Lab notebook: a nanobody against a DUF5753 domain-containing protein

The target was a DUF5753 domain-containing protein from Micromonosporaceae; its sequence, possibly one domain of the whole, was: MDRHADAARLRLDPHPSRTTVLDGAWWPHSTDAATELPALVKALSDLRGEITHVLLNPAEWDLPHPPRAAAGRSVARLGWYTSQPAGLVTVMSDFGRDRFDLLVVPPGASQGSADAALTAAADGGDERRAPELLAGIERAG

The binder was a nanobody, numbered like the target sequentially along the chain shown, and its starting sequence was: QVQLVESGGGLVQAGGSLRLSCAASGSISSFFAVGWYRQAPGKQRELVAAIINGFPPYYADSVKGRFTLSRDNAKNTVYLQMNSLKPEDTAVYYCNVSNRGDYWGQGTQVTVSS

Backbone model:
Amino acid sequence: MDRHADAARLRLDPHPSRTTVLDGAWWPHSTDAATELPALVKALSDLRGEITHVLLNPAEWDLPHPPRAAAGRSVARLGWYTSQPAGLVTVMSDFGRDRFDLLVVPPGASQGSADAALTAAADGGDERRAPELLAGIERAG
Amino acid sequence: QVQLVESGGGLVQAGGSLRLSCAASGSISSFFAVGWYRQAPGKQRELVAAIINGFPPYYADSVKGRFTLSRDNAKNTVYLQMNSLKPEDTAVYYCNVSNRGDYWGQGTQVTVSS
């Protein structure tokens, strides 16, 4: 399903390194994977090359959990792992040669909390992992 | 730094088999993604097979059913078993290993005679 008005709300670290904990953050509009993941795949493909694989925690997304996300001619395979850390999505291009770990900001987060999380996750100096940042978002309300 | 040592290439008759190995050393603690690429003279390097954690192995259409990618996590070693080899499989085969950034081996020559 294609959503005309909804570009992915995405912030990436402009200076990624091998030591960066998070490479950015993504603030989806809903927990509907079939709607939200094609938007993410499109946005990242435009920026970082063809997205081939995405790993997600199934507990954070409504059923059904699709096996693929298509955006135009790009098709990414989706892997649903209960062991994926809370609040983390792992995105891979070129069959794993490039990898981004992104914080998933809950759709219902306030603008202020989401902006803070997007900024923190895109800061290459921030050492916090996704579950820690997610817990901070949920506390701030 | 990660160092990769490829081995197992050589000359083989069409229909034969070879097993390529890629041993990783250095500071990488585990493979997240591994792949084998090949480059024939005058051609661009192409992906042959890949393992990405959380997904089934990928194979290029030209090698499906003939090649098998596997790994031994205890030895940080990746294998490419190549069966039913054809002259068009002739190339330099390169190992690629990734865990936030990638590393390449030096390549090992595979030559399949008719």
């Amino acid at each position: 399903m294609d959503r005309h008005a909804d570009a992915a709300r995405l912030r990436l670290d402009p200076h990624p390194s091998r030591t960066t904990v998070l490479d950015g953050a993504w603030w989806p509009h809903s927990t509907d994977a079939a709607t939200e993941l094609p938007a993410l795949v499109k946005a990242l493909s435009d920026l970082r090359g063809e997205i081939t694989h995405v790993l997600l925690n199934p507990a954070e997304w409504d059923l059904p959990h699709p096996p693929r996300a298509a955006a135009g001619r790009s098709v990414a395979r989706l892997g649903w792992y209960t062991s994926q850390p809370a609040g983390l999505v792992t995105v891979m291009s070129d069959f794993g040669r490039d990898r981004f770990d992104l914080l998933v900001v809950p759709p219902g987060a306030s603008q202020g909390s989401a902006d803070a999380a997007l900024t923190a996750a895109a800061d290459g100096g921030d050492e916090r992992r996704a579950p820690e940042l997610l817990a901070g978002i949920e506390r701030a309300g | 730094q990660v160092q990769l040592v490829e081995s197992g290439g050589g000359l083989v008759q069409a229909g034969g088999s070879l097993r390529l190995s890629c041993a990783a050393s250095g500071s990488i603690s585990s493979f997240f993604a591994v792949g084998w690429y090949r480059q024939a003279p005058g051609k661009q390097r192409e992906l042959v097979a890949a393992i990405i954690n959380g997904f089934p192995p990928y194979y290029a259409d030209s090698v499906k059913g003939r090649f098998t990618l596997s790994r031994d996590n205890a030895k940080n070693t990746v294998y490419l078993q190549m069966n039913s080899l054809k002259p068009e499989d002739t190339a330099v085969y390169y190992c690629n290993v990734s865990n936030r950034g990638d590393y390449w081996g030096q390549g090992t020559q595979v030559t399949v005679s008719s």

The structures and every effect on binding below came from a structure prediction model; they are reasonable guesses at best, and nothing was measured.

1. The first mutation was A33I, in CDR1 of the starting design, which served as the current lead. The binder's A33 was a small side chain resting against target G96. With isoleucine there, predicted binding was much weaker, and the lead stayed as it was. The model found no dependable placement for the variant, so no new contacts could be read. A likely reason is size: isoleucine is much bulkier than alanine, and the space beside G96 may have been too tight for it.

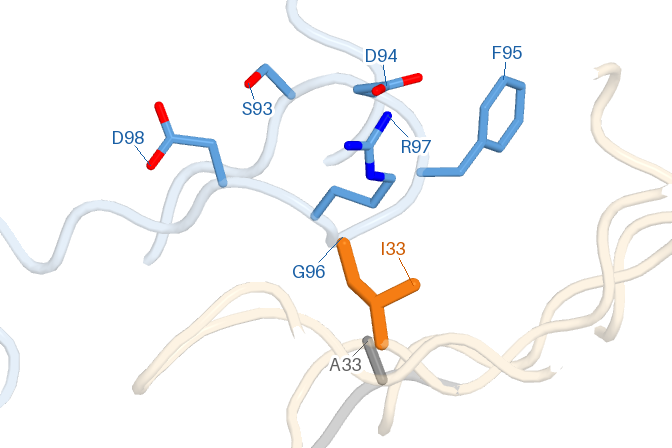
Close-up of A33I laid onto the earlier design's pose, with the old side chain in gray, the new one in orange and target residues S93, D94, F95, G96, R97 and D98 in blue. In every panel, a dashed line is a polar contact in that particular model; only those that persist from model to model count as bonds in the text.

2. The next candidate carried Y58D, in CDR2. The binder's Y58 lay against target F95, one aromatic ring near another. Predicted binding was essentially unchanged, and the mutation was not kept. The modelled contacts did change: D58 formed a hydrogen bond to target H53 and a salt bridge with target R77, while still touching F95. The acid's negative charge suited R77, but giving up the tyrosine ring may have offset that gain.

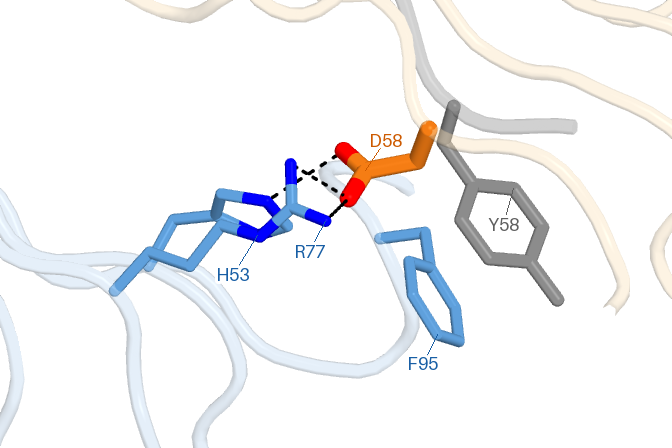
Close-up of Y58D with target residues H53, R77 and F95.

3. G54L changed another CDR2 position. G54 has no side chain, and it met the target through a hydrogen bond from its own backbone to target Y81. Swapping in leucine left the modelled interaction about as strong as before, so the current lead still had G54. L54 kept the backbone hydrogen bond and also laid its side chain against Y81. That added nonpolar contact was apparently worth little here.

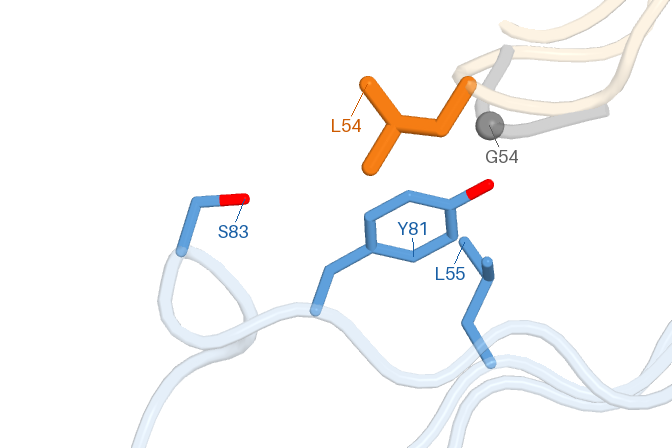
Close-up of G54L with target residues L55, Y81 and S83.

4. G101R placed a long, positively charged side chain in CDR3, where the binder's G101 had only grazed target R18. This candidate was expected to be a much weaker binder, and it was dropped. The model could not settle on a trustworthy arrangement of the two chains. Arginine would have brought both bulk and a positive charge close to R18, which is itself positive, so crowding and repulsion are plausible causes.

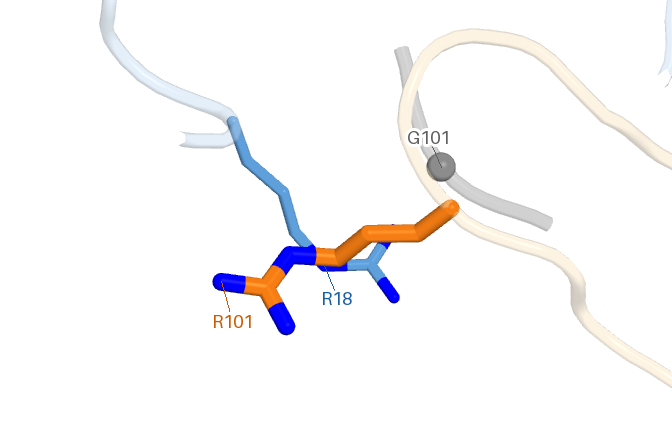
Close-up of G101R laid onto the earlier design's pose, with target residue R18.

5. R100Y, also in CDR3, replaced a residue with many partners. The binder's R100 made salt bridges with target D23 and D101, and its side chain hydrogen-bonded to the backbone of target V21. Its own backbone hydrogen-bonded to target R18, and it also touched R18 and D101, although it sat near the like charge of target R99. With tyrosine, the modelled interaction became far weaker, and R100 was retained. No reliable pose emerged for the variant. Tyrosine is uncharged at neutral pH and cannot replace the salt bridges to the two aspartates, which probably explains much of the loss.

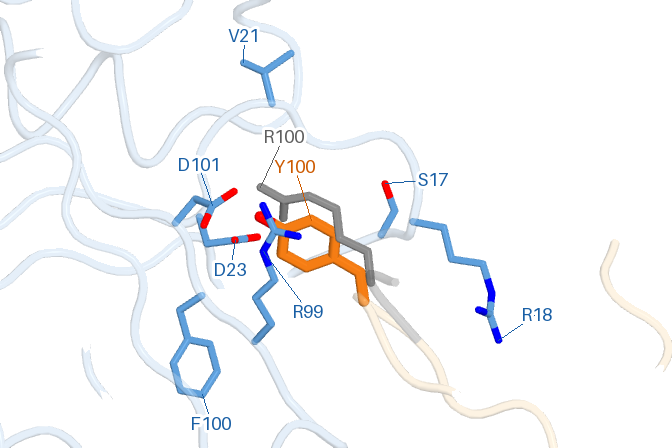
Close-up of R100Y laid onto the earlier design's pose, with target residues S17, R18, V21, D23, R99, F100 and D101.

6. I52V was a conservative mutation in CDR2. The binder's I52 nestled among target H53, M92 and F95. Predicted binding was improved, and the candidate with V52 became the current lead. The valine touched the same three target residues as the isoleucine had, so the contacts do not explain the gain. Valine is slightly smaller and still nonpolar, and it may simply have fitted this mostly hydrophobic patch a little better.

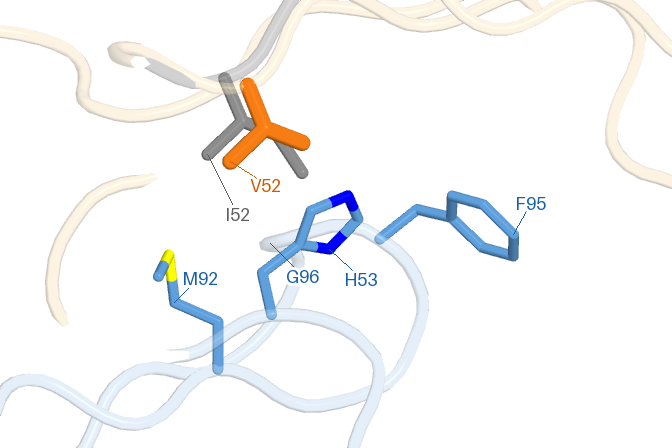
Close-up of I52V with target residues H53, M92, F95 and G96.

7. S98A + D102E altered two CDR3 positions of the V52 design together. The side chain of S98 hydrogen-bonded to the backbone of target G96, and S98 also touched target R97. D102 formed a salt bridge with R97, lay against it, and hydrogen-bonded through its backbone to target R18. The pair was expected to be a stronger binder, and both mutations were carried forward. A98 kept only the contact with R97, while E102 kept the salt bridge and the packing there but lost the backbone hydrogen bond to R18. Preserving the negative charge opposite R97 was probably important, but the two changes came together, so neither can be given the credit.

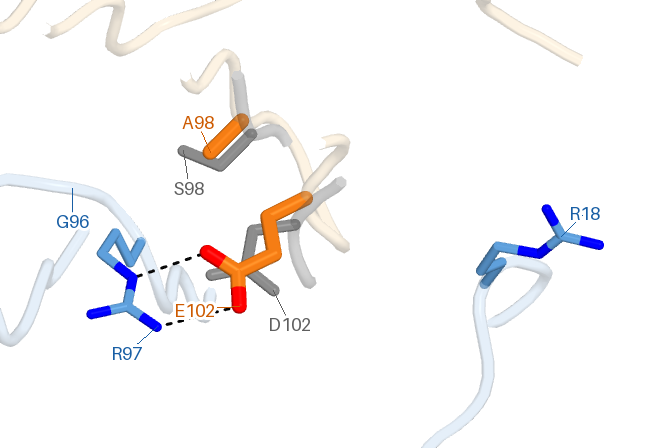
Close-up of S98A and D102E with target residues R18, G96 and R97.

8. V52H + F55M changed two CDR2 residues of the new lead. V52 sat against target H53, M92 and F95, and F55 spread its ring over target H53, L55, R77, L78 and G79. Together the mutations made predicted binding much weaker, and V52 and F55 stayed. The model offered no confident placement to examine. Histidine is more polar than valine, and methionine lacks the aromatic ring of phenylalanine; either change could have hurt, and this candidate cannot separate them.

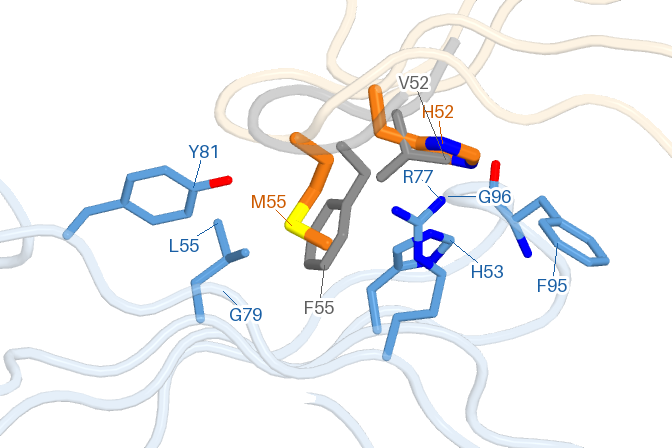
Close-up of V52H and F55M with target residues H53, L55, R77, G79, Y81, F95 and G96.

9. A98L returned to CDR3, where the lead's A98 was a small residue touching target R97. Predicted binding was sharply reduced by leucine, and A98 remained. Again the complex could not be placed with any confidence. Leucine is considerably larger than alanine, so the likeliest explanation is a lack of room between this part of the loop and the target.

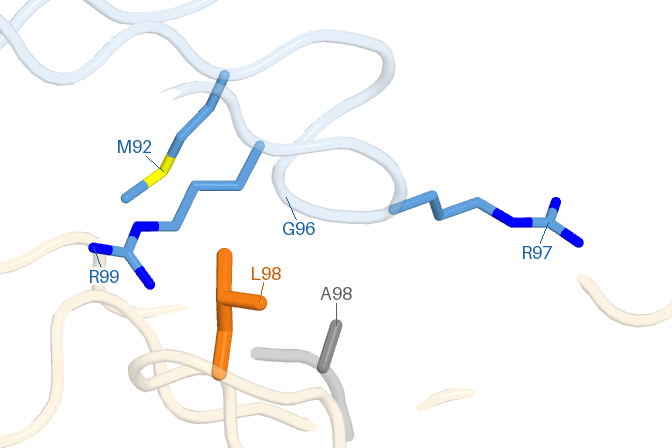
Close-up of A98L with target residues M92, G96, R97 and R99.

10. N96G removed a side chain near the start of CDR3. In the current lead, N96 made only marginal contact with target R97. Even so, the candidate was expected to be a far weaker binder, and N96 was kept. No steady pose was found. So slight a contact does not account for so large a drop. Glycine makes a backbone more flexible, so N96 may have mattered more for holding the loop in shape than for touching the target.

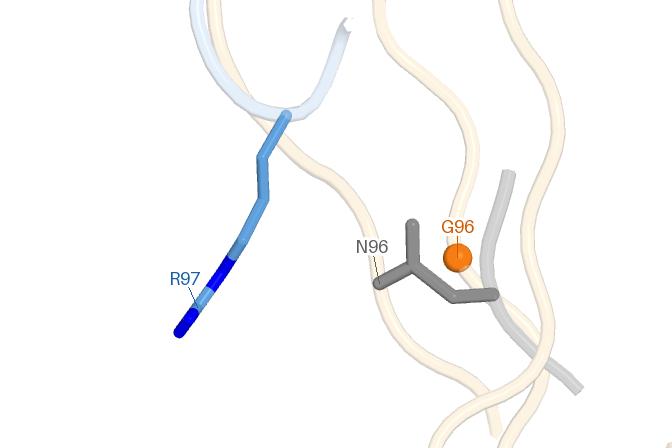
Close-up of N96G with target residue R97.

11. F32W + V52H joined a CDR1 mutation to one in CDR2. F32 lay against target L55 and R99, and V52 against target H53, M92 and F95. The modelled interaction got much weaker, and neither mutation was adopted. The prediction gave no usable view of the new side chains. Tryptophan is larger than phenylalanine and histidine more polar than valine, but the result does not show which of them did the damage.

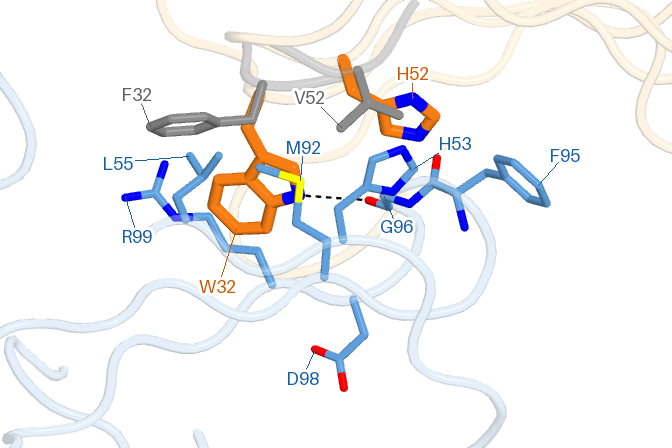
Close-up of F32W and V52H with target residues H53, L55, M92, F95, G96, D98 and R99.

12. P56L was made in CDR2, at a proline with no steady contact to the target. Predicted binding held level, and the lead kept P56. L56 gained a hydrogen bond from its backbone to target R77, while the contact between the binder's Y37 and target R97 disappeared elsewhere in the interface. The gain and the loss may have roughly cancelled.

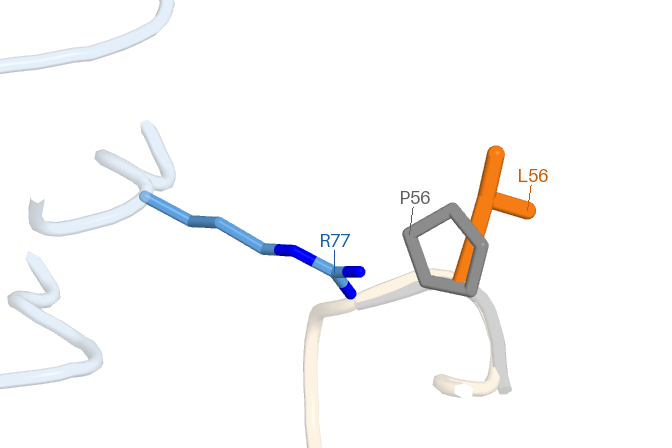
Close-up of P56L with target residue R77.

13. Y58D was tried again, this time on the lead carrying V52, A98 and E102. As before, Y58 rested on target F95. Now predicted binding was stronger, and D58 joined the current lead. Its contacts matched those seen in the first attempt: a hydrogen bond to target H53, a salt bridge with target R77 and continued contact with F95. An acid facing a positively charged arginine is sound chemistry, but the contacts do not show why it helped in this background and not in the original one.

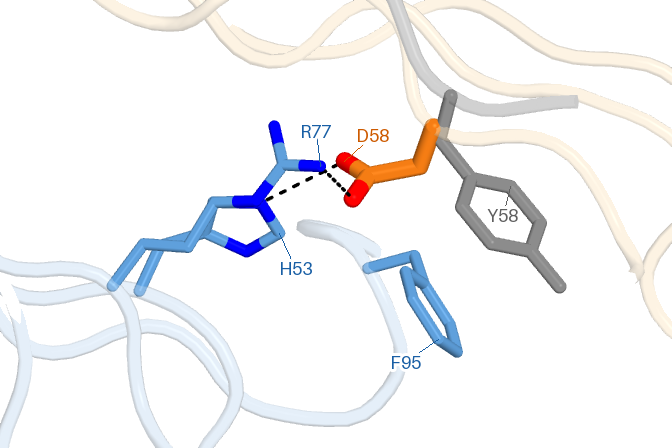
Close-up of Y58D with target residues H53, R77 and F95.

14. F31Y added a hydroxyl group to a CDR1 ring that had no steady contact with the target. There was no real change in predicted binding, and F31 stayed in place. Y31 made no steady contact either, which fits the flat result.

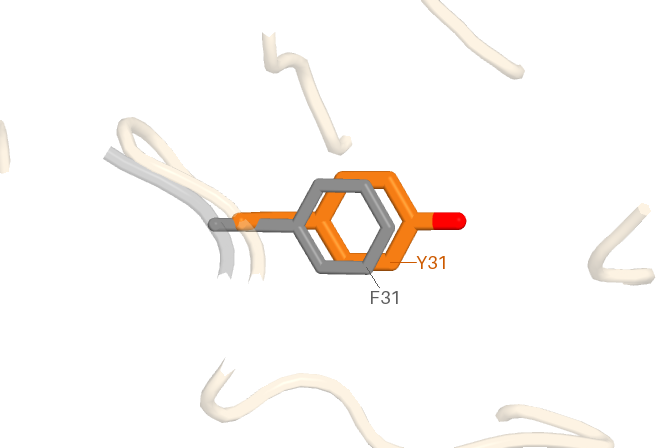
Close-up of F31Y; no target residue is close enough to be drawn.

15. S30K put a positive charge next door in CDR1, where S30 also lacked a lasting contact with the target. The candidate was expected to bind about as well as the lead, which kept S30. K30 found no steady partner on the target, so its charge probably had little to act on.

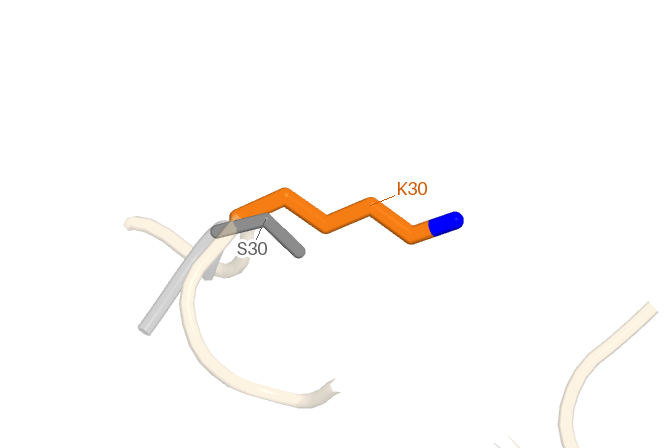
Close-up of S30K; no target residue is close enough to be drawn.

16. G54S revisited the CDR2 glycine whose backbone hydrogen-bonded to target Y81. The modelled interaction stayed at much the same strength, and G54 was retained. S54 touched Y81 but no longer made the backbone hydrogen bond, and the binder's F32 lost its contact with target L55. These losses might have been expected to cost something, and the contacts do not explain why they did not.

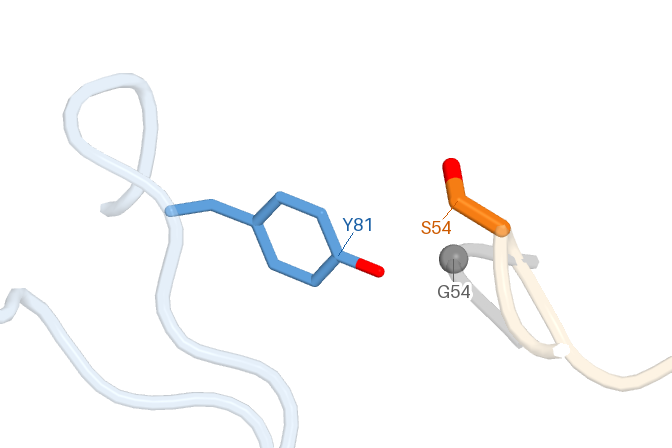
Close-up of G54S with target residue Y81.

The best design was therefore the lead from paragraph 13, which differed from the start by I52V, S98A, D102E and Y58D. It was predicted to bind far more strongly than the starting design, and its sequence was: QVQLVESGGGLVQAGGSLRLSCAASGSISSFFAVGWYRQAPGKQRELVAAIVNGFPPDYADSVKGRFTLSRDNAKNTVYLQMNSLKPEDTAVYYCNVANRGEYWGQGTQVTVSS

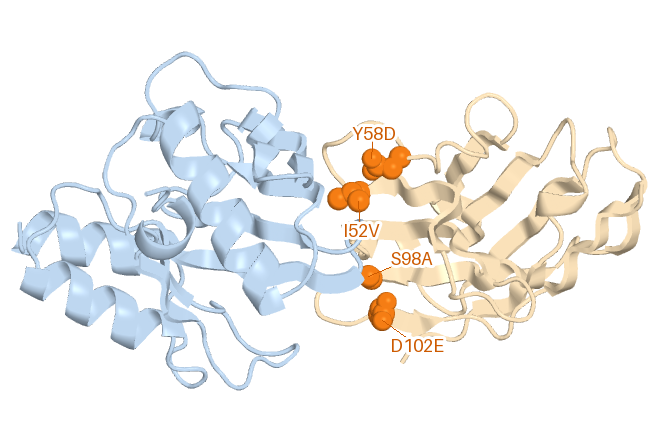
The whole final complex, with the target in pale blue, the binder in pale orange and the side chains that differ from the start as orange spheres.

What this target wants from a binder, as far as these predictions go, is a nonpolar center with well-placed charges around it. Beside target H53, M92 and F95, position 52 favored a compact nonpolar side chain, with valine ahead of isoleucine. Histidine there appeared only in candidates that failed, though always with a second mutation. F32 and F55 supplied aromatic surface over the neighboring target residues, and their replacements were likewise tested only in pairs, so keeping them is the cautious choice.

The charges should oppose those on the target. A positive residue at 100 suits target D23 and D101, and tyrosine was a poor substitute. A negative residue at 102 suits target R97; glutamate was favored there only together with A98. Aspartate at 58 can pair with target R77, but its benefit depended on the rest of the design.

Some positions call for restraint. Bulk was predicted to be costly at 33 and 98, where alanine served well, and arginine was costly at 101, near target R18. N96 is best left alone, even though its contact looks minor. Positions 30, 31, 54 and 56 tolerated the mutations tried, but none of those changes brought a predicted gain.